Antibody replacements against an IPExxxVDY family protein

The target is an IPExxxVDY family protein from a Flavobacteriales bacterium: MYTLPLKKYKSLQLEADIELDIITIHAQIPPHFMAWCLDDTFSSIFVRQPELFSVSLPKDTESNHVEYYWNDVELSGQMWLIENKGDKGFLYAPKPRPDFWILMKNMEERVELENWIKKIQSISTVQTAYIFPKSKHGKLFWLKALSHL

The starting antibody Fv, numbered sequentially along each chain, is: VH: DVQLQESGPSLVKPSQTLSLTCSVTGDTISNKAWSWIRKFPGNRLEYMGYVISSARLYYNPSLKSRISITRDTSKNQYYLDLNSVTTEDTATYYCANILRNYWGQGTLVTVSA VL: DIVLTQSPATLSVTPGNSVSLSCRASQSVNKLLHWYQQKSHESPRLLIKYASTLESGIPSRFRGRGRGTRFRLSINSVETEDFGMYFCQQLYSEPYTFGGGTKLEIK

Folding the sequences together gives this model.
Amino acid sequence: MYTLPLKKYKSLQLEADIELDIITIHAQIPPHFMAWCLDDTFSSIFVRQPELFSVSLPKDTESNHVEYYWNDVELSGQMWLIENKGDKGFLYAPKPRPDFWILMKNMEERVELENWIKKIQSISTVQTAYIFPKSKHGKLFWLKALSHL
Amino acid sequence: DVQLQESGPSLVKPSQTLSLTCSVTGDTISNKAWSWIRKFPGNRLEYMGYVISSARLYYNPSLKSRISITRDTSKNQYYLDLNSVTTEDTATYYCANILRNYWGQGTLVTVSA
Amino acid sequence: DIVLTQSPATLSVTPGNSVSLSCRASQSVNKLLHWYQQKSHESPRLLIKYASTLESGIPSRFRGRGRGTRFRLSINSVETEDFGMYFCQQLYSEPYTFGGGTKLEIK
């Protein structure tokens, strides 16, 4: 068993806590095209999930969002690509609103997140991308609803 | 330099299967989208579909169940199979990667008795 | 399917003059539209990607503009090498359809 170096990776957490690295993307493109661009850039295989990602928004509104998933068996890592806008609202409503979320779990052979951001920002249809701060992960009530967790 | 080259028969009889190969040199085909596009007489272009992997592919509904696009990463090739062809399938066939702007030279396939 | 309507079907121009080609989409494709030139017996040559970005190696006399449903390709001071077919392609929704083309020919 090999543990991750501490640099860009977080300490392993108990099963009661979710420890993710989170990237937001600003790009006015459809989800399948975003997945295309990411696959081309990172040699990933983001697969559209047959069921939409369903979350309860305020005022008892259930919203359905497009979700892609990649299980990188070589690295034992998982990644999700989720559309921020759903049929009834946004996963994250405050402006500036991202268009997409990338969520990463157990990325043991990580390229630094800074390198990932640079590569995403170099995609011609992407306006920008940011690391979403760990201190704000608690504001993402919908993280517990991720598939395959 | 990246090169794409179509190969296969130039003449196919109606009801047979049209099978084409795209050979890619200068880049690996793994986890990139590889397309087939055809141009009919009269300059009409049709997007046929793509393959990325067995889990990520797309076929134009206009081709119904007749089309299959597959790949062989060990040979760095991907393939088009079009079943039950008719004379209306006569066209120049191109392999392409649209995001990377890679195009083959095209190969004319004539379907006639 | 998103239909792309190109106009005019044929455009006759004297070399040295400027022209503008139109591509109209049946629904918004945002900026996900490419412009190609195709000469006889050649593969399509990408000129403009994502509505307005000039492809590397393409002369600056080519310019694209538009967003949504209306797009234009302009050619300033047409040269003899510019004659041929021009196609738009949308990348917003599968299938990634092409327009019917505009033939640019010598007047």

All structures and binding outcomes here are a model's predictions, and none comes from an experiment.

What does VL N30L do in the first trial? It is predicted to be tolerated, with no clear change. The asparagine's hydrogen bond to the backbone of target Q28 gives way to leucine packing against target I29, apparently an even trade. The starting design stays.

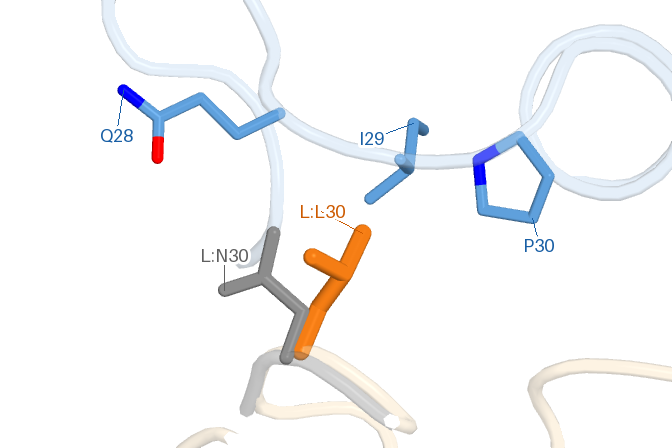
VL N30L is shown near target Q28, I29 and P30, with the old side chain gray, the new one orange and target residues blue. Here and below, any dashes link polar atoms that lie close in one sampled model; the discussion ignores those that don't recur across predictions.

How does VH R100K fare? The design is far less likely to bind, by the model. Arginine lies against target D40 and forms a salt bridge with it. The variant cannot be placed reliably, but since lysine keeps the charge, arginine's shape and broader hydrogen bonding may matter.

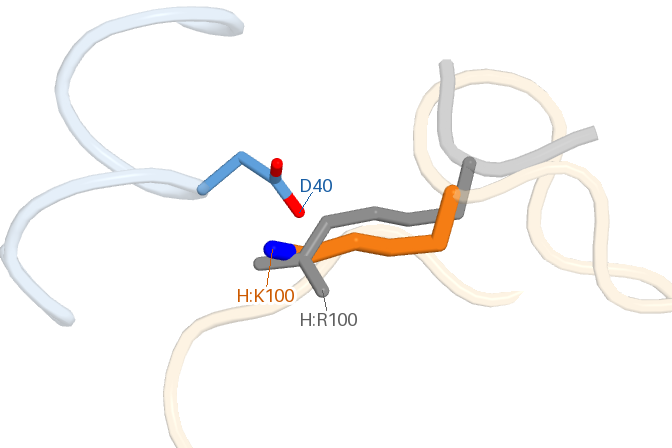
VH R100K is shown beside target D40.

What follows from VL Y92W? The replacement is predicted to be advantageous and gives the best design so far. Tryptophan keeps tyrosine's packing against target P30 and its backbone hydrogen bond to target H32, while reaching target I29. The larger ring probably covers this nonpolar patch better. Nearby, VL Y96 gains packing against target H32, and VL N30 loses its bond to target Q28.

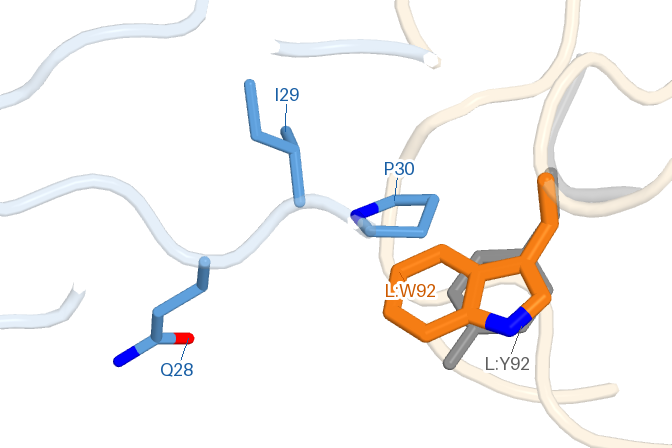
VL Y92W is shown with target Q28, I29 and P30.

What happens with VH L99F? It is predicted to be severely damaging relative to the best design so far. Leucine nestles against target F33, W36 and D40, along one face of a helix. A rigid ring may be too bulky there, though the variant's position is uncertain.

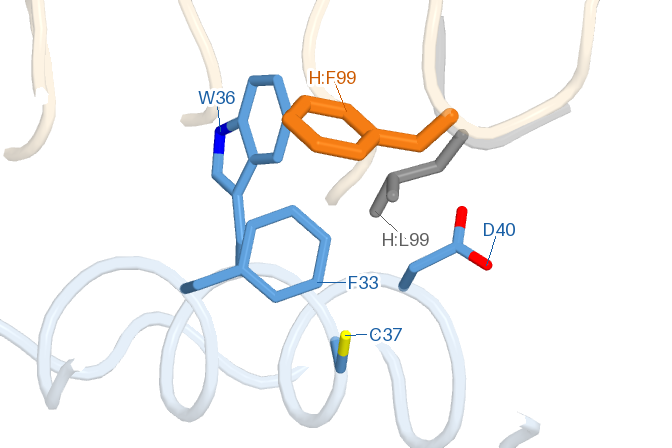
VH L99F is laid onto the earlier design's pose, near target F33, W36, C37 and D40.

How do VH A55L and VL Y50S perform together? Binding becomes less likely, by the model. VH A55 only grazes target V47, and leucine finds no lasting contact. VL Y50 covers target F33, S124 and T125, whereas serine merely brushes the latter two. VL N30 gains a hydrogen bond to target Q28, but VL W92 loses its bond to target H32. Losing the tyrosine ring is a plausible cause, though this trial does not isolate it.

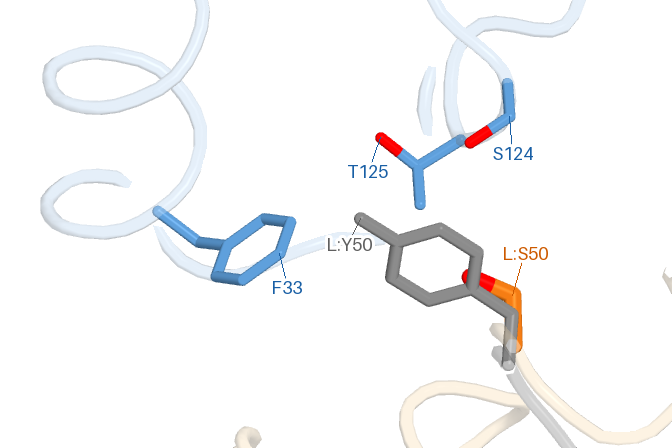
VL Y50S is shown with target F33, S124 and T125.

What about VL L32R with VL L91I? The pair is predicted to be very damaging. Both leucines contact target F33, and VL L32 also meets target I29 and P30. No dependable complex emerges. Either a charge or altered branching could disturb this hydrophobic cluster.

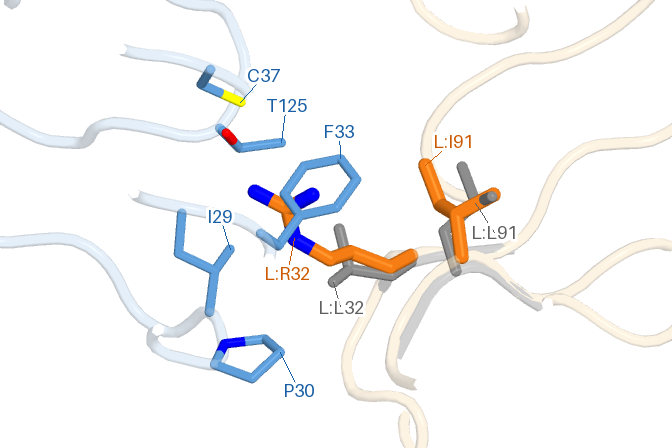
VL L32R and L91I are laid onto the earlier design's pose, near target I29, P30, F33, C37 and T125.

What is the effect of VH L99I? The model finds binding far less likely and cannot settle on an arrangement. Isoleucine matches leucine's size but branches closer to the backbone, suggesting that the fit against target F33, W36 and D40 depends on shape.

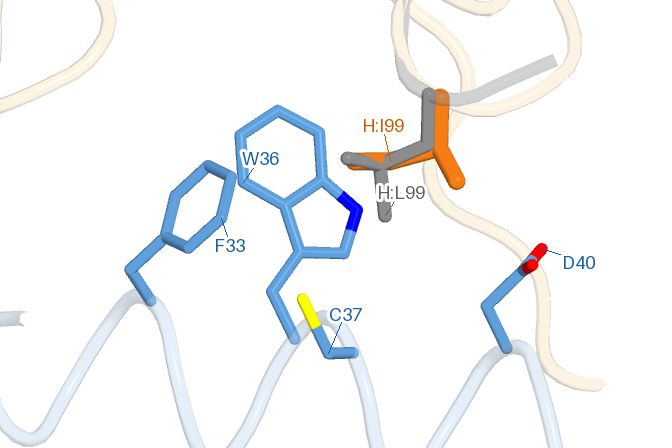
VH L99I is shown with target F33, W36, C37 and D40.

How does the design respond to VH N31H and VH Y50E? Heavy damage is predicted. VH N31 hydrogen-bonds to the backbone of target S43 and rests against target S43 and I45, while VH Y50 meets target W36. The new contacts are uncertain. Histidine may fit the target loop poorly, or glutamate may be costly to bury beside an aromatic ring.

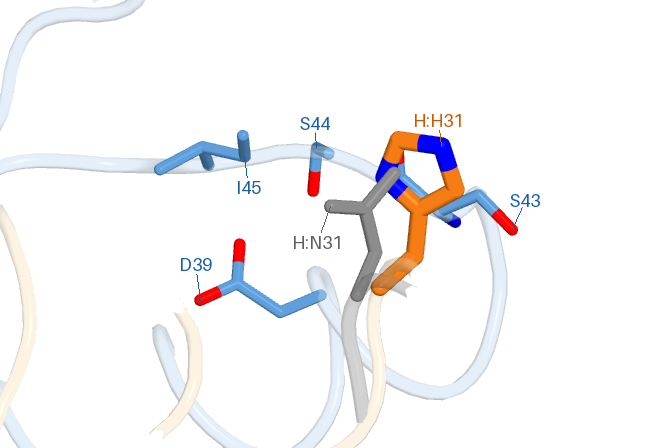
VH N31H is laid onto the earlier design's pose, near target D39, S43, S44 and I45.

What does VH L99V do? It makes the design much less likely to bind, by the model, and yields no trustworthy placement. Valine is shorter than leucine and branches as isoleucine does, so it probably cannot reproduce the packing against target F33, W36 and D40.

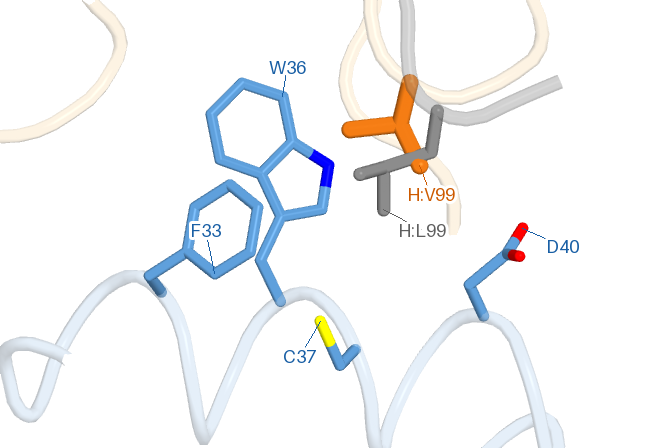
VH L99V is shown with target F33, W36, C37 and D40.

How does VL Y50R turn out? This replacement is predicted to be strongly damaging. Tyrosine offers a flat ring to target F33, S124 and T125. Arginine's contacts cannot be established, but a flexible, charged chain seems a poor substitute, consistent with the earlier serine trial.

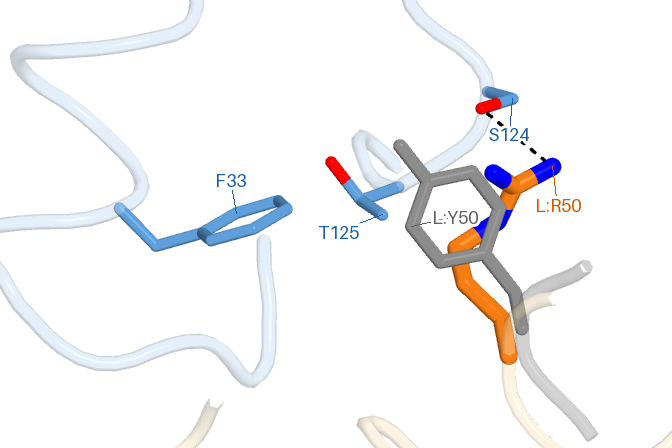
VL Y50R is shown with target F33, S124 and T125.

What comes of VL N30S with VL W92M? Binding is far less likely, by the model. VL N30 only skims target Q28, whereas VL W92 covers target I29 and P30. The variant has no reliable docking geometry, so blaming the lost ring remains an inference.

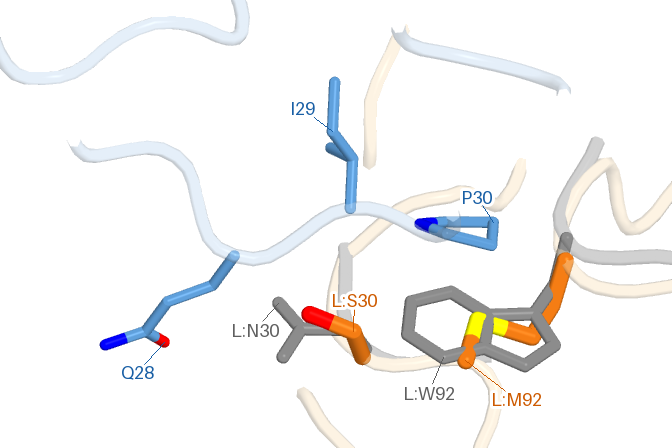
VL W92M and N30S are shown with target Q28, I29 and P30.

And VL N30S with VL W92F? This pair is predicted to be damaging, though less severely. Serine hydrogen-bonds to the backbone of target Q28. Phenylalanine keeps the contact with target P30 and the backbone bond to target H32, but misses target I29. Since both trials share the serine, an aromatic ring appears to suit VL 92 better than methionine.

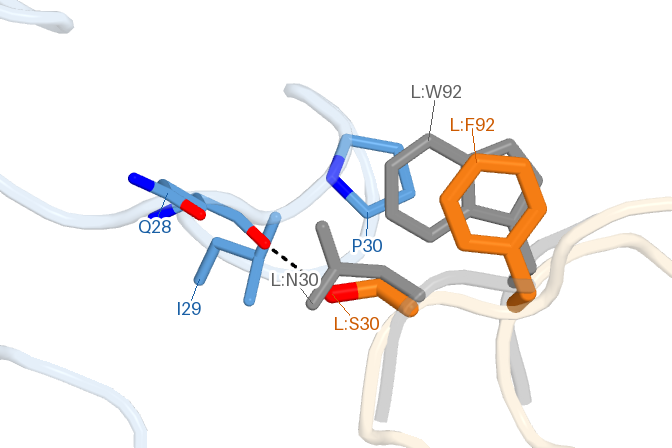
VL W92F and N30S are shown with target Q28, I29 and P30.

What do VH Y50N and VH I52F do together? They make binding more likely, by the model, and both join the best design so far. VH I52 only brushes target W36 and D39, but phenylalanine packs against that tryptophan as VH 50 largely withdraws from it. The aromatic partner thus moves, perhaps to a better position. VH S53 gains a hydrogen bond to target D39, while VH R56 loses its salt bridge there. VH N31 loses its bond to target S43 and its packing against target I45.

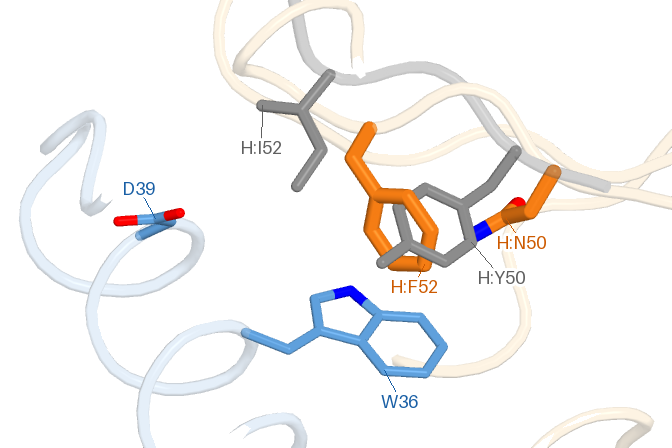
VH I52F and Y50N are shown with target W36 and D39.

How do VH N50M and VL W92L compare with that design? They are predicted to be damaging. Methionine adds packing against target W36, but leucine loses target I29 while keeping the contacts with target P30 and H32. VL L32 also loses target I29, and VL Y96 loses its hydrogen bond to target H32. These losses may outweigh the gain.

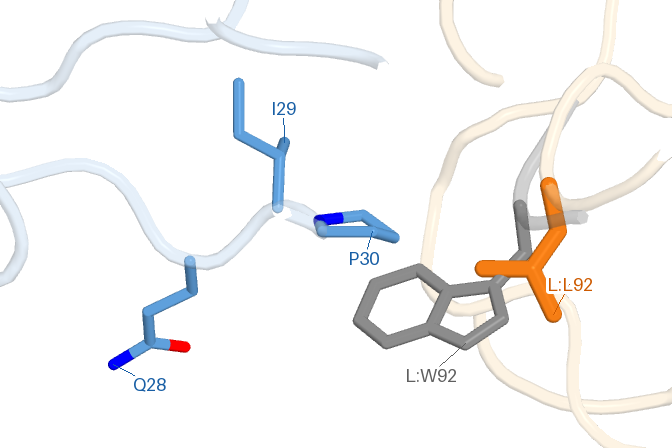
VL W92L is shown with target Q28, I29 and P30.

What results from VH S54L with VL L32I? The design is far less likely to bind, by the model. VH 54 loses faint contact with target I45 and V47, while VL 32 still meets target I29 and F33. At target D39, the VH R56 salt bridge returns and the VH S53 bond disappears, and VL L91 gains target W36. These shifts do not explain so large a drop.

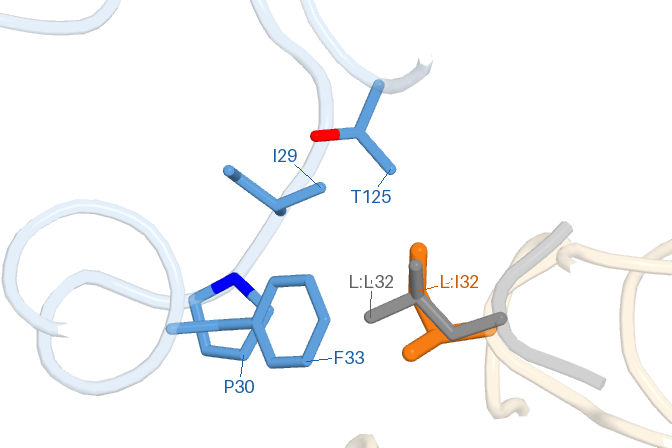
VL L32I is shown with target I29, P30, F33 and T125.

What happens with VL P95N and VL Y96P? The pair is predicted to be highly advantageous and enters the best design so far. Neither new residue steadily touches the target, and tyrosine's hydrogen bond to target H32 and packing against target H32 and W36 vanish. Instead, VL E94 settles against target H32, and VH S53 bonds to the backbone of target S44. Moving the proline may reshape CDR-L3 favorably, but neither replacement can be credited alone.

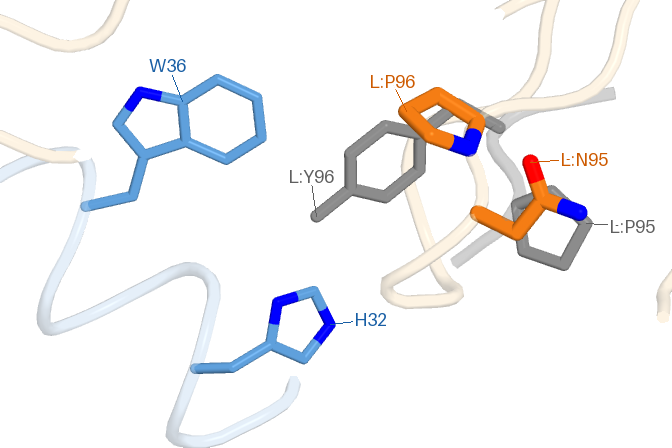
VL Y96P and P95N are shown with target H32 and W36.

How does VH A33G with VH R100K fare? Binding is less likely, by the model. Glycine trades alanine's packing against target W36 for a backbone hydrogen bond to target D40. Lysine still touches that aspartate but lacks arginine's salt bridge and bond to its backbone. New contacts from VH K32 and N97 to target D40, and from VH I98 to target W36, apparently fail to compensate.

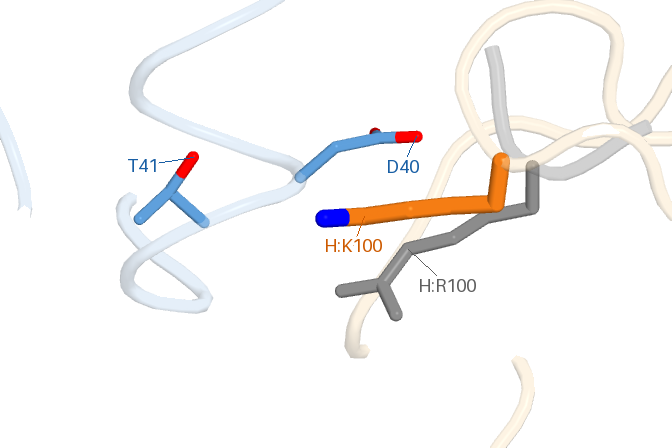
VH R100K is shown with target D40 and T41.

The best design overall carries VH Y50N and I52F with VL Y92W, P95N and Y96P. By the model, it is far more likely to bind than the start, and its interface is predicted with confidence. Its sequence is: VH: DVQLQESGPSLVKPSQTLSLTCSVTGDTISNKAWSWIRKFPGNRLEYMGNVFSSARLYYNPSLKSRISITRDTSKNQYYLDLNSVTTEDTATYYCANILRNYWGQGTLVTVSA VL: DIVLTQSPATLSVTPGNSVSLSCRASQSVNKLLHWYQQKSHESPRLLIKYASTLESGIPSRFRGRGRGTRFRLSINSVETEDFGMYFCQQLWSENPTFGGGTKLEIK

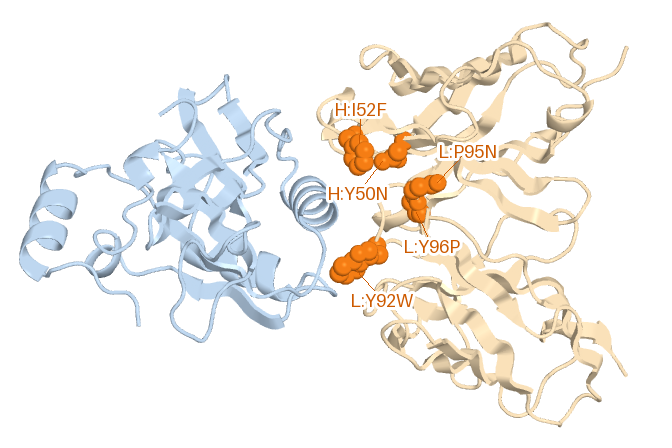
The final complex shows the target in pale blue and the binder in pale orange, with side chains that differ from the start as orange spheres.

The predictions favor closely fitted nonpolar side chains around target F33 and W36. That means leucine at VH 99, tyrosine at VL 50, and phenylalanine at VH 52 paired with asparagine at VH 50. VL L32, VL L91 and VH A33 are worth retaining, though each is tested only in a pair. Tryptophan at VL 92 best covers target I29 and P30.

Among polar contacts, the predictions favor arginine at VH 100 for target D40, alongside VH S53 bonding to target D39 and S44. They also favor asparagine and proline together at VL 95 and 96, with VL E94 against target H32. They argue against lysine at VH 100, a ring or beta-branching at VH 99, and removing the ring at VL 50 or VL 92. Less certainly, they discourage new charges near target F33 and W36.